Interviewer: How can a small protein grip a helical surface that mixes oily side chains with polar and charged ones? Our target is an HPF/RaiA family ribosome-associated protein from unclassified Desulfobulbaceae.

The target sequence is: MSTDIKWGSSSFNGRSKHIISQQMQIFLLRYRAFIMRVRVRFSDVNGPKGGLDKRCMVIAKLRSTGGEITIQSKGIDYLEVFQSSFERLIRSLQRETTKQRQKPIRINRRGQS

The starting minibinder, of 67 residues, is: QKYPFTISVRYPLRELRENGFSDRAIARWLSFTLATGLFEVMLSKDGKNIYLILREGALEEAEAEAQ

The predicted pose of the binder on its target:
Amino acid sequence: MSTDIKWGSSSFNGRSKHIISQQMQIFLLRYRAFIMRVRVRFSDVNGPKGGLDKRCMVIAKLRSTGGEITIQSKGIDYLEVFQSSFERLIRSLQRETTKQRQKPIRINRRGQS
Amino acid sequence: QKYPFTISVRYPLRELRENGFSDRAIARWLSFTLATGLFEVMLSKDGKNIYLILREGALEEAEAEAQ
């Protein structure tokens, strides 16, 4: 599993970037075999009136299906939108892995050599 | 190195707070870390540090589930 974070115009310092990267790796550790690549992009959306201007987009490319999961969260705080995006990503991954886990491993198969 | 992090990770609470992690954000992160089923969470006796400790065999279990 490869990961890439584009910090954009976010105001995270180097220590914050390190901590966030560690959180991402912890969140994804259980699913690393299902994921080919995860990309994270922080951005400040045009919001001249203020409000929910901070965005986190997460794109996870899956190994088994070749499909992608795209999560986007907006808010006033980059850390909050990061955590919300990964909460949603994990729920999507749980659904994907639950579907595959209902496909039982054949324990008593024809004994082929 | 087989894995992206060590068997245990220490986070000083002061460091998290200095870097913009509110108590709510810390609680959300720990809740999701526990929900992975891969880690134990421990506090130091003085309450100043959080330890995330990878359970013995947890990665092997997760890799088996992925197949």
């Amino acid at each position: 599993m490869s990961t890439d974070i584009k910090w954009g115009s976010s105001s995270f310092n180097g220590r914050s970037k390190h901590i966030i990267s560690q959180q991402m790796q912890i969140f994804l550790l259980r699913y690393r075999a299902f994921i080919m690549r995860v990309r994270v992009r922080f951005s400040d959306v045009n919001g001249p009136k203020g409000g929910l201007d901070k965005r986190c987009m997460v794109i996870a490319k899956l190994r088994s299906t070749g499909g992608e999961i795209t999560i986007q969260s907006k808010g006033i705080d980059y850390l909050e939108v990061f955590q919300s995006s990964f909460e949603r990503l994990i729920r999507s991954l749980q659904r994907e892995t639950t579907k595959q886990r209902q496909k039982p491993i054949r324990i008593n198969r024809r004994g082929q050599s | 190195q087989k894995y992206p992090f060590t068997i245990s990770v220490r986070y000083p609470l002061r460091e998290l707070r200095e870097n913009g992690f509110s108590d709510r954000a810390i609680a959300r992160w720990l809740s999701f870390t526990l929900a992975t089923g891969l880690f134990e969470v421990m506090l130091s006796k003085d309450g100043k540090n959080i330890y995330l400790i990878l359970r013995e065999g947890a990665l092997e279990e997760a890799e088996a589930e992925a197949q």

Designer: It has to cover the oily groups while finding partners for any polar ones it takes away from water. Every structure and outcome here is a computed prediction, not a laboratory measurement. Each candidate edits the best binder so far, the baseline, and is compared with it.

Interviewer: What does leucine in place of Tyr11 do to binding strength?

Designer: Predicted strength decreases. From the binder's first strand, tyrosine rests against the target's Gln22 and hydrogen-bonds to it. Leucine's side chain cannot make that bond, which may be why no reliable binding arrangement emerges.

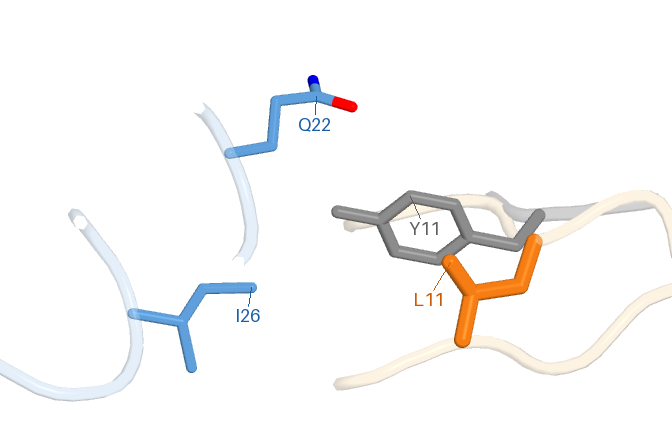
Leucine (orange) in place of Tyr11 (gray), overlaid on the baseline pose, with target Gln22 and Ile26 (blue). Dashes in these pictures mark polar contacts in a single prediction; the text goes by what most predictions agree on, which may be fewer bonds.

Interviewer: Is serine in place of Asn19 better, worse or the same?

Designer: Worse, as modelled. In the first helix, asparagine hydrogen-bonds to target Asn13 and Ser16 and touches Arg15. Serine still bonds to the first two, but the binder shifts, gaining some contacts while losing others, including those to target Ile26 from Thr33 and to target Gln83 from Ala25. The shorter side chain may reach its partners at the expense of fit elsewhere.

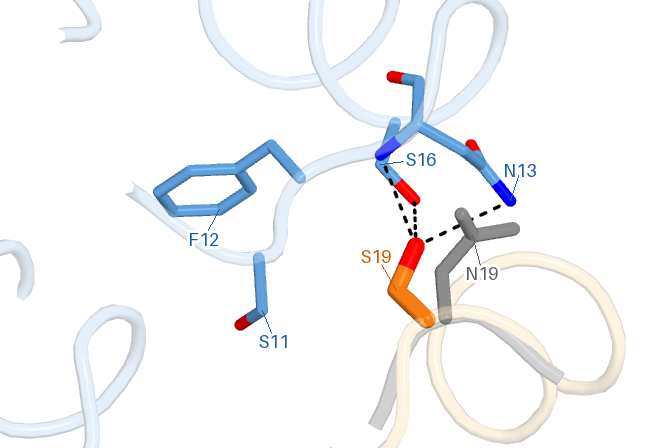
Serine in place of Asn19, with the old binder overlaid on the new pose, near target Asn13 and Ser16.

Interviewer: Would methionine in place of Thr33, with isoleucine in place of Leu54, compromise the hold?

Designer: Yes, the predicted hold is far weaker. Threonine, in the second helix, sits against target Ile26, while the third-strand leucine only grazes target Leu29. The candidate has no dependable pose. Methionine may crowd the interface, but this pair cannot assign blame.

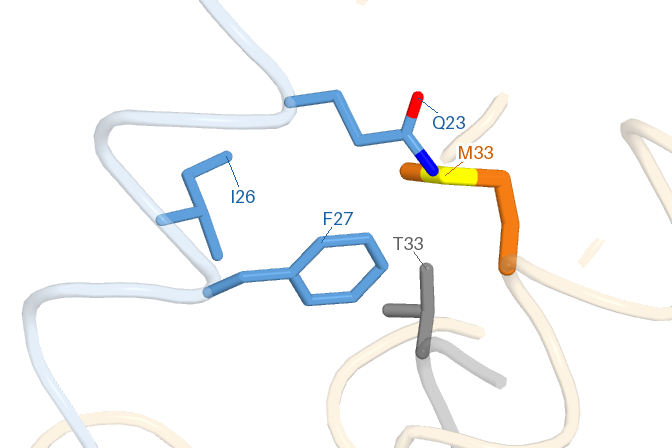
Methionine in place of Thr33, with target Gln23, Ile26 and Phe27.

Interviewer: Would tyrosine in place of Phe5, with glutamate in place of Ala25, disrupt binding?

Designer: Yes, computed binding suffers. The loop phenylalanine touches target Leu29, whereas tyrosine finds no lasting partner. The second-helix alanine nestles against target Leu79 and has a backbone hydrogen bond with Gln83; glutamate merely brushes Gln83. The binder's first helix also loses polar links. Both edits add polarity beside a leucine, so either could be responsible.

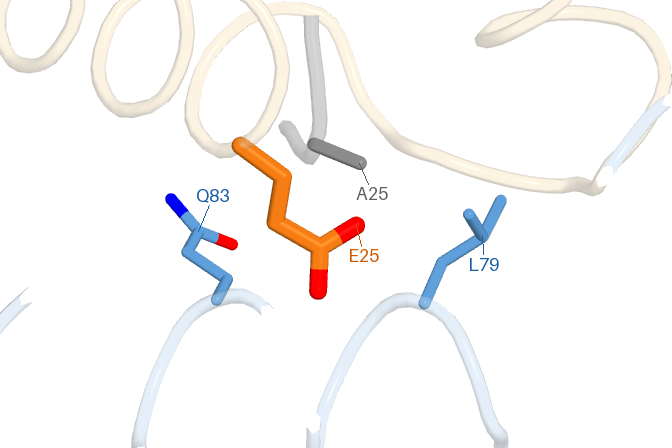
Glutamate in place of Ala25, with target Leu79 and Gln83.

Interviewer: Should isoleucine in place of Glu15, with arginine in place of Phe39, be avoided?

Designer: Yes, expected binding drops sharply. The first-helix glutamate forms a salt bridge with target Arg15, and the second-strand phenylalanine covers target Ile26 and Leu29. The candidate cannot be placed with confidence. Removing a charge pair and putting a charge on an oily patch are both plausible causes.

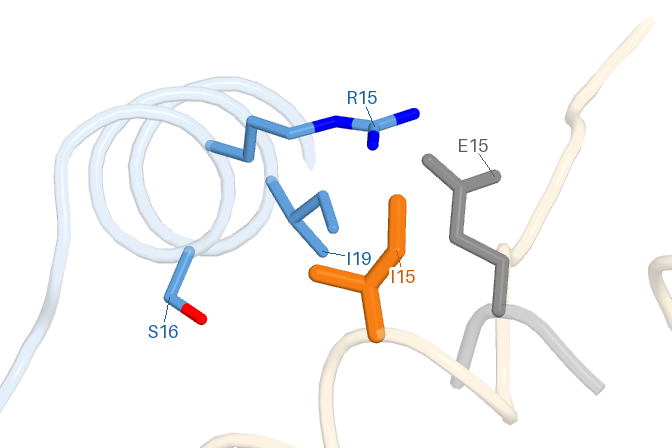
Isoleucine in place of Glu15, with target Arg15, Ser16 and Ile19.

Interviewer: Is leucine in place of Thr33, alone, a gain, a loss or neutral?

Designer: A predicted loss. Threonine's fit against target Ile26 gives way to an uncertain pose. Leucine would ordinarily suit an isoleucine neighbour, so I suspect its size or shape is the trouble.

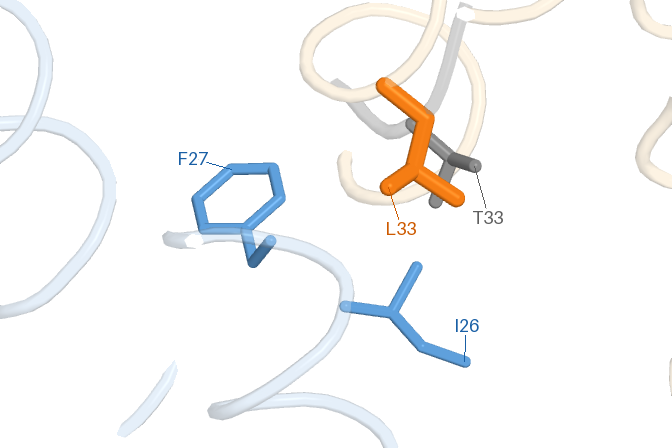
Leucine in place of Thr33, with target Ile26 and Phe27.

Interviewer: And what is the impact of tryptophan in place of Thr33?

Designer: Modelled binding strength falls steeply. Again, no convincing arrangement replaces the one with threonine against target Ile26. Methionine, leucine and tryptophan are all larger than threonine, suggesting there is little room here. The starting design remains the baseline.

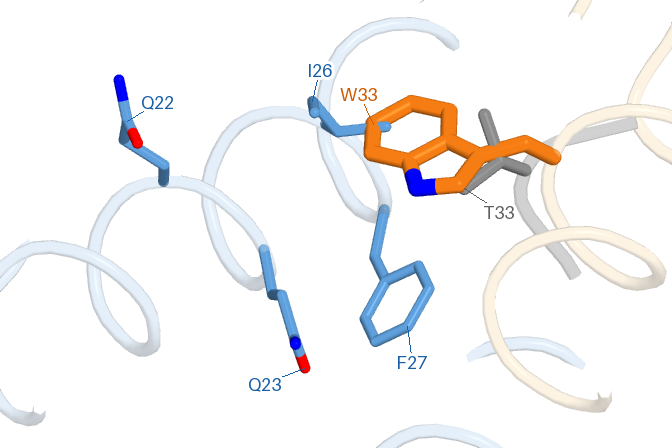
Tryptophan in place of Thr33, overlaid on the baseline pose, with target Gln22, Gln23, Ile26 and Phe27.

Interviewer: How does phenylalanine in place of Trp29 compare?

Designer: It is predicted to bind better, and becomes the baseline. This second-helix position keeps its contacts with target Gln23 and Phe27 and adds Ile26, while the binder's Phe32 now reaches target Gln83. The smaller ring probably settles more snugly against the hydrophobic patch.

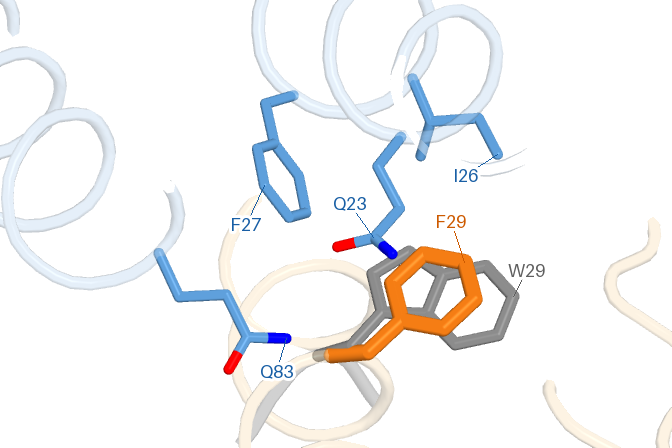
Phenylalanine in place of Trp29, with target Gln23, Ile26, Phe27 and Gln83.

Interviewer: Would methionine in place of Phe32, with valine in place of Leu52, loosen the hold?

Designer: Unlikely; the hold is expected to tighten, and both edits carry forward. In the second helix, methionine retains target Phe27 and Glu87 and trades Gln83 for Phe86. The binder's Arg28 also settles against target Ser84. On the third strand, valine only skims target Ile26, as leucine does. A flexible chain may fit the aromatic rings better, although neither edit is tested alone.

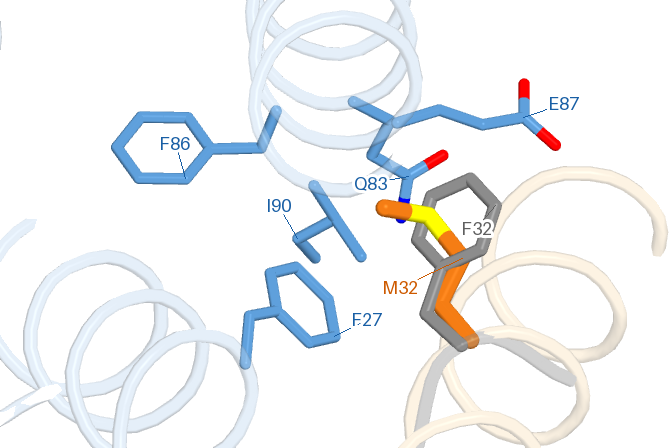
Methionine in place of Phe32, with target Phe27, Gln83, Phe86 and Glu87.

Interviewer: Would proline in place of Lys2, with histidine in place of Asn19, disrupt binding?

Designer: No, predicted binding looks undisturbed, though neither edit is kept. Loop position 2 stays out of regular contact either way. Histidine still touches target Arg15 but lacks asparagine's hydrogen bonds to Asn13 and Ser16, so those bonds may be dispensable here.

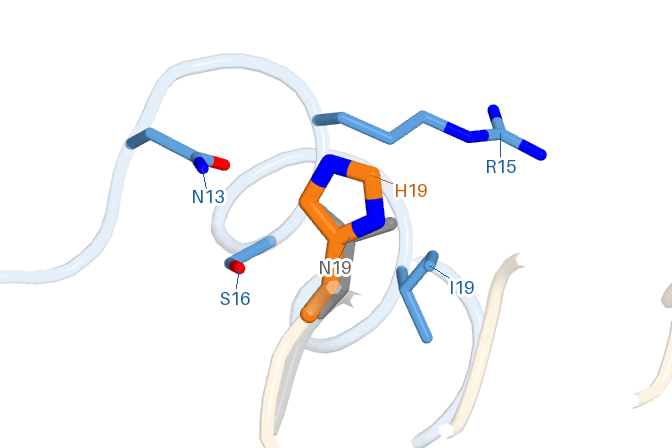
Histidine in place of Asn19, with target Asn13, Arg15 and Ser16.

Interviewer: Should valine in place of Ala62 be avoided?

Designer: No, it boosts computed binding and joins the baseline. In the preceding baseline, this third-helix alanine hardly reaches target Arg30, whereas valine lies against it. Arginine has a hydrocarbon stretch below its charged tip, which the extra methyl groups may cover.

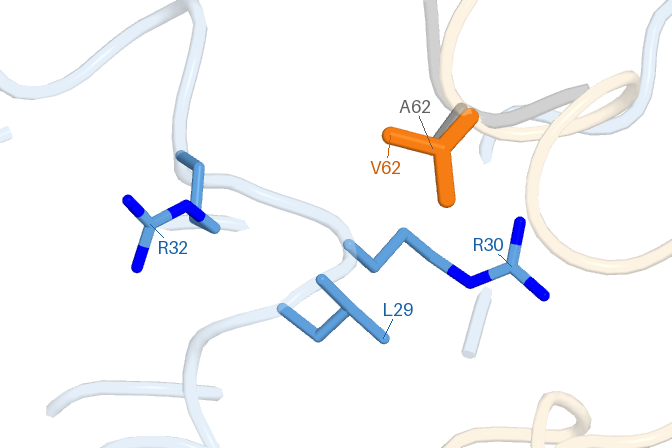
Valine in place of Ala62, with target Leu29, Arg30 and Arg32.

Interviewer: How would you label aspartate in place of Glu15?

Designer: Neutral in the predictions, so glutamate stays. The shorter aspartate loses the packing against target Arg15 but preserves the salt bridge, suggesting that charge matters more than length.

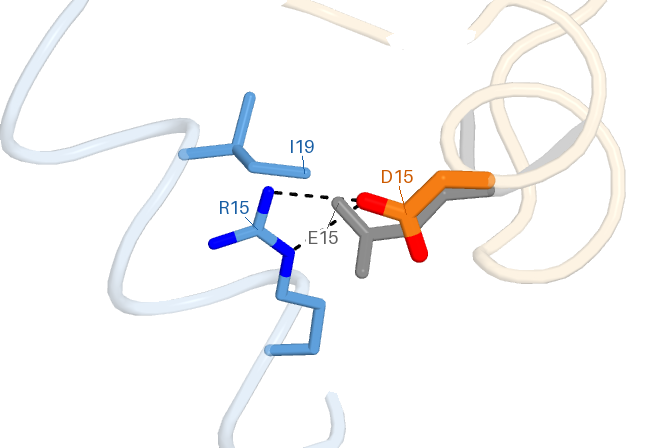
Aspartate in place of Glu15, with target Arg15 and Ile19.

Interviewer: What effect does arginine in place of Val9 have?

Designer: Expected binding strength is essentially unaffected, and valine stays. From the first strand, arginine leans on target Gln22, which valine scarcely meets. The cost of restraining a long side chain may cancel the benefit.

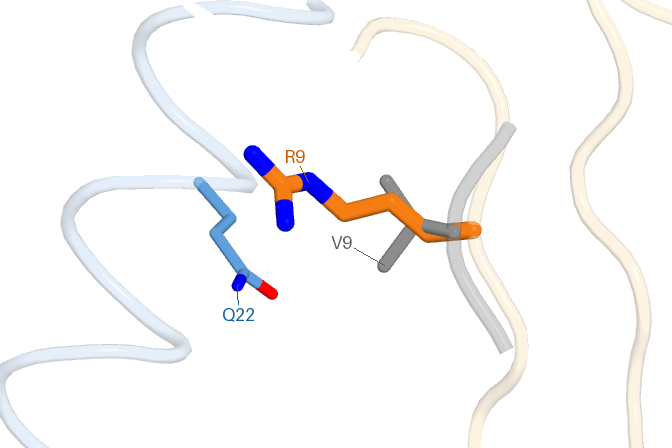
Arginine in place of Val9, with target Gln22.

Interviewer: Is tyrosine in place of Phe39 better, worse or the same?

Designer: About the same, as computed, so it is not adopted. Either ring covers target Ile26 and Leu29, and the added hydroxyl gains no hydrogen bond to the target. The ring appears to do the work.

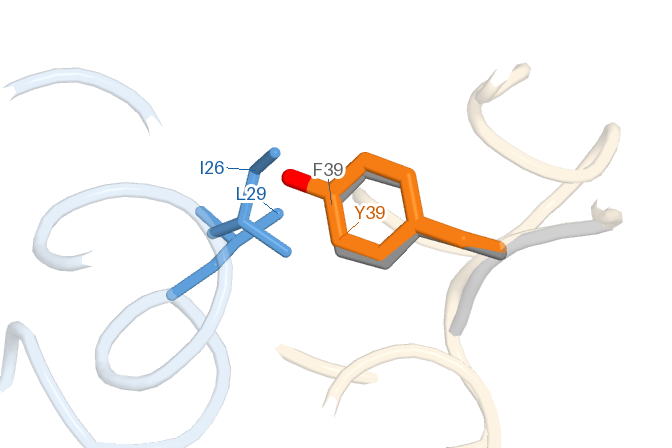
Tyrosine in place of Phe39, with target Ile26 and Leu29.

Interviewer: Would tyrosine in place of Phe21 compromise the hold?

Designer: Unlikely; the modelled hold stays much the same, and the baseline stands. This loop ring keeps target Ile19 and Leu79 and gains a hydrogen bond to Gln23. Meanwhile the binder's Asn19 rearranges its contacts and its Ala25 leaves target Leu79, so gains and losses may balance.

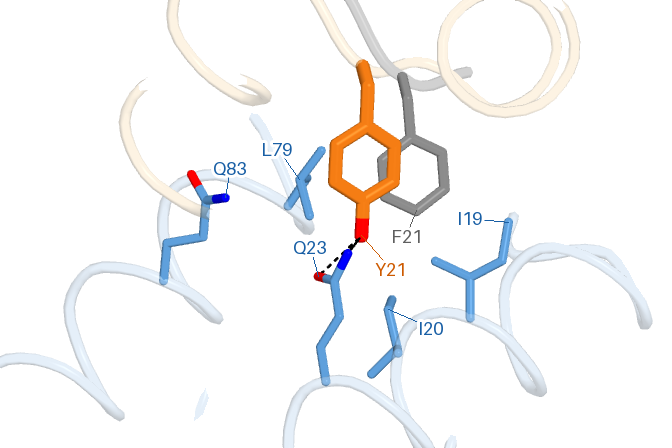
Tyrosine in place of Phe21, with target Ile19, Gln23 and Leu79.

Interviewer: Would histidine in place of Phe29 disrupt binding?

Designer: Yes, predicted binding weakens, so phenylalanine stays. Histidine still touches target Gln23 and Phe27 and even hydrogen-bonds to Gln23, but it loses Ile26. The binder's Tyr11 also loses its bond to target Gln22. Like tryptophan, histidine misses that isoleucine and fares worse, which suggests the hydrophobic contact is worth more than the new bond.

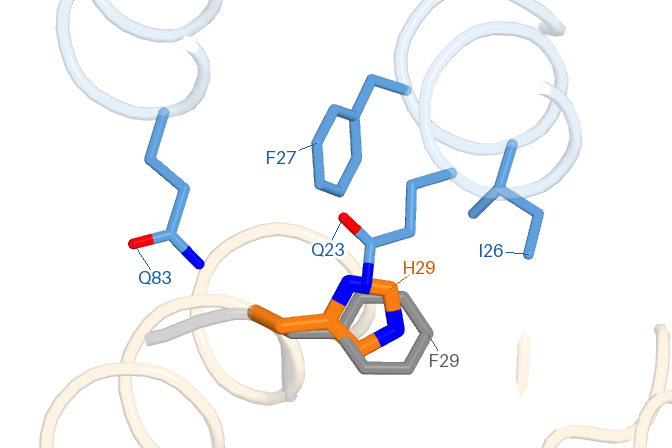
Histidine in place of Phe29, with target Gln23, Ile26 and Phe27.

Interviewer: Which design is best overall?

Designer: The one with phenylalanine in place of Trp29, methionine in place of Phe32, valine in place of Leu52 and valine in place of Ala62. It is predicted to bind far better than the start, with a confidently modelled interface.

Its sequence is: QKYPFTISVRYPLRELRENGFSDRAIARFLSMTLATGLFEVMLSKDGKNIYVILREGALEEVEAEAQ

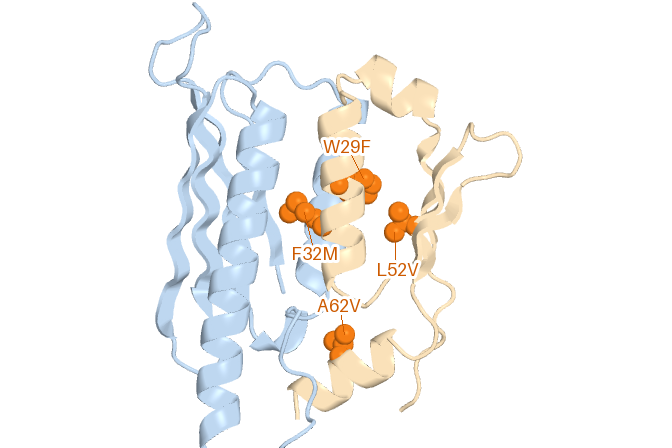
The final complex, with the target pale blue, the binder pale orange and the side chains that differ from the start as orange spheres.

Interviewer: So what does this target want from a binder?

Designer: The predictions favor a closely fitted hydrophobic centre over the target's Ile26, Phe27, Leu29 and Phe86. On the binder, that means phenylalanine at 29, a small threonine at 33, an aromatic ring at 39 and probably methionine at 32, which comes paired with Val52. Another ring at 21 covers target Ile19 and Leu79, and valine at 62 meets target Arg30.

Around that centre, they favor polar partners: binder Tyr11 for target Gln22, and an acid of either length at 15 for target Arg15. The final model also pairs binder Arg28 with target Glu87, and binder Glu61 and Glu65 with target Arg30, though no edit tests those bridges.

They disfavor bulk at binder position 33, histidine at 29, leucine at 11 and serine at 19. Charges at 25 and 39 look risky too, on the evidence of paired edits only. An extra hydrogen bond brings no predicted gain in these candidates when hydrophobic packing is lost along with it.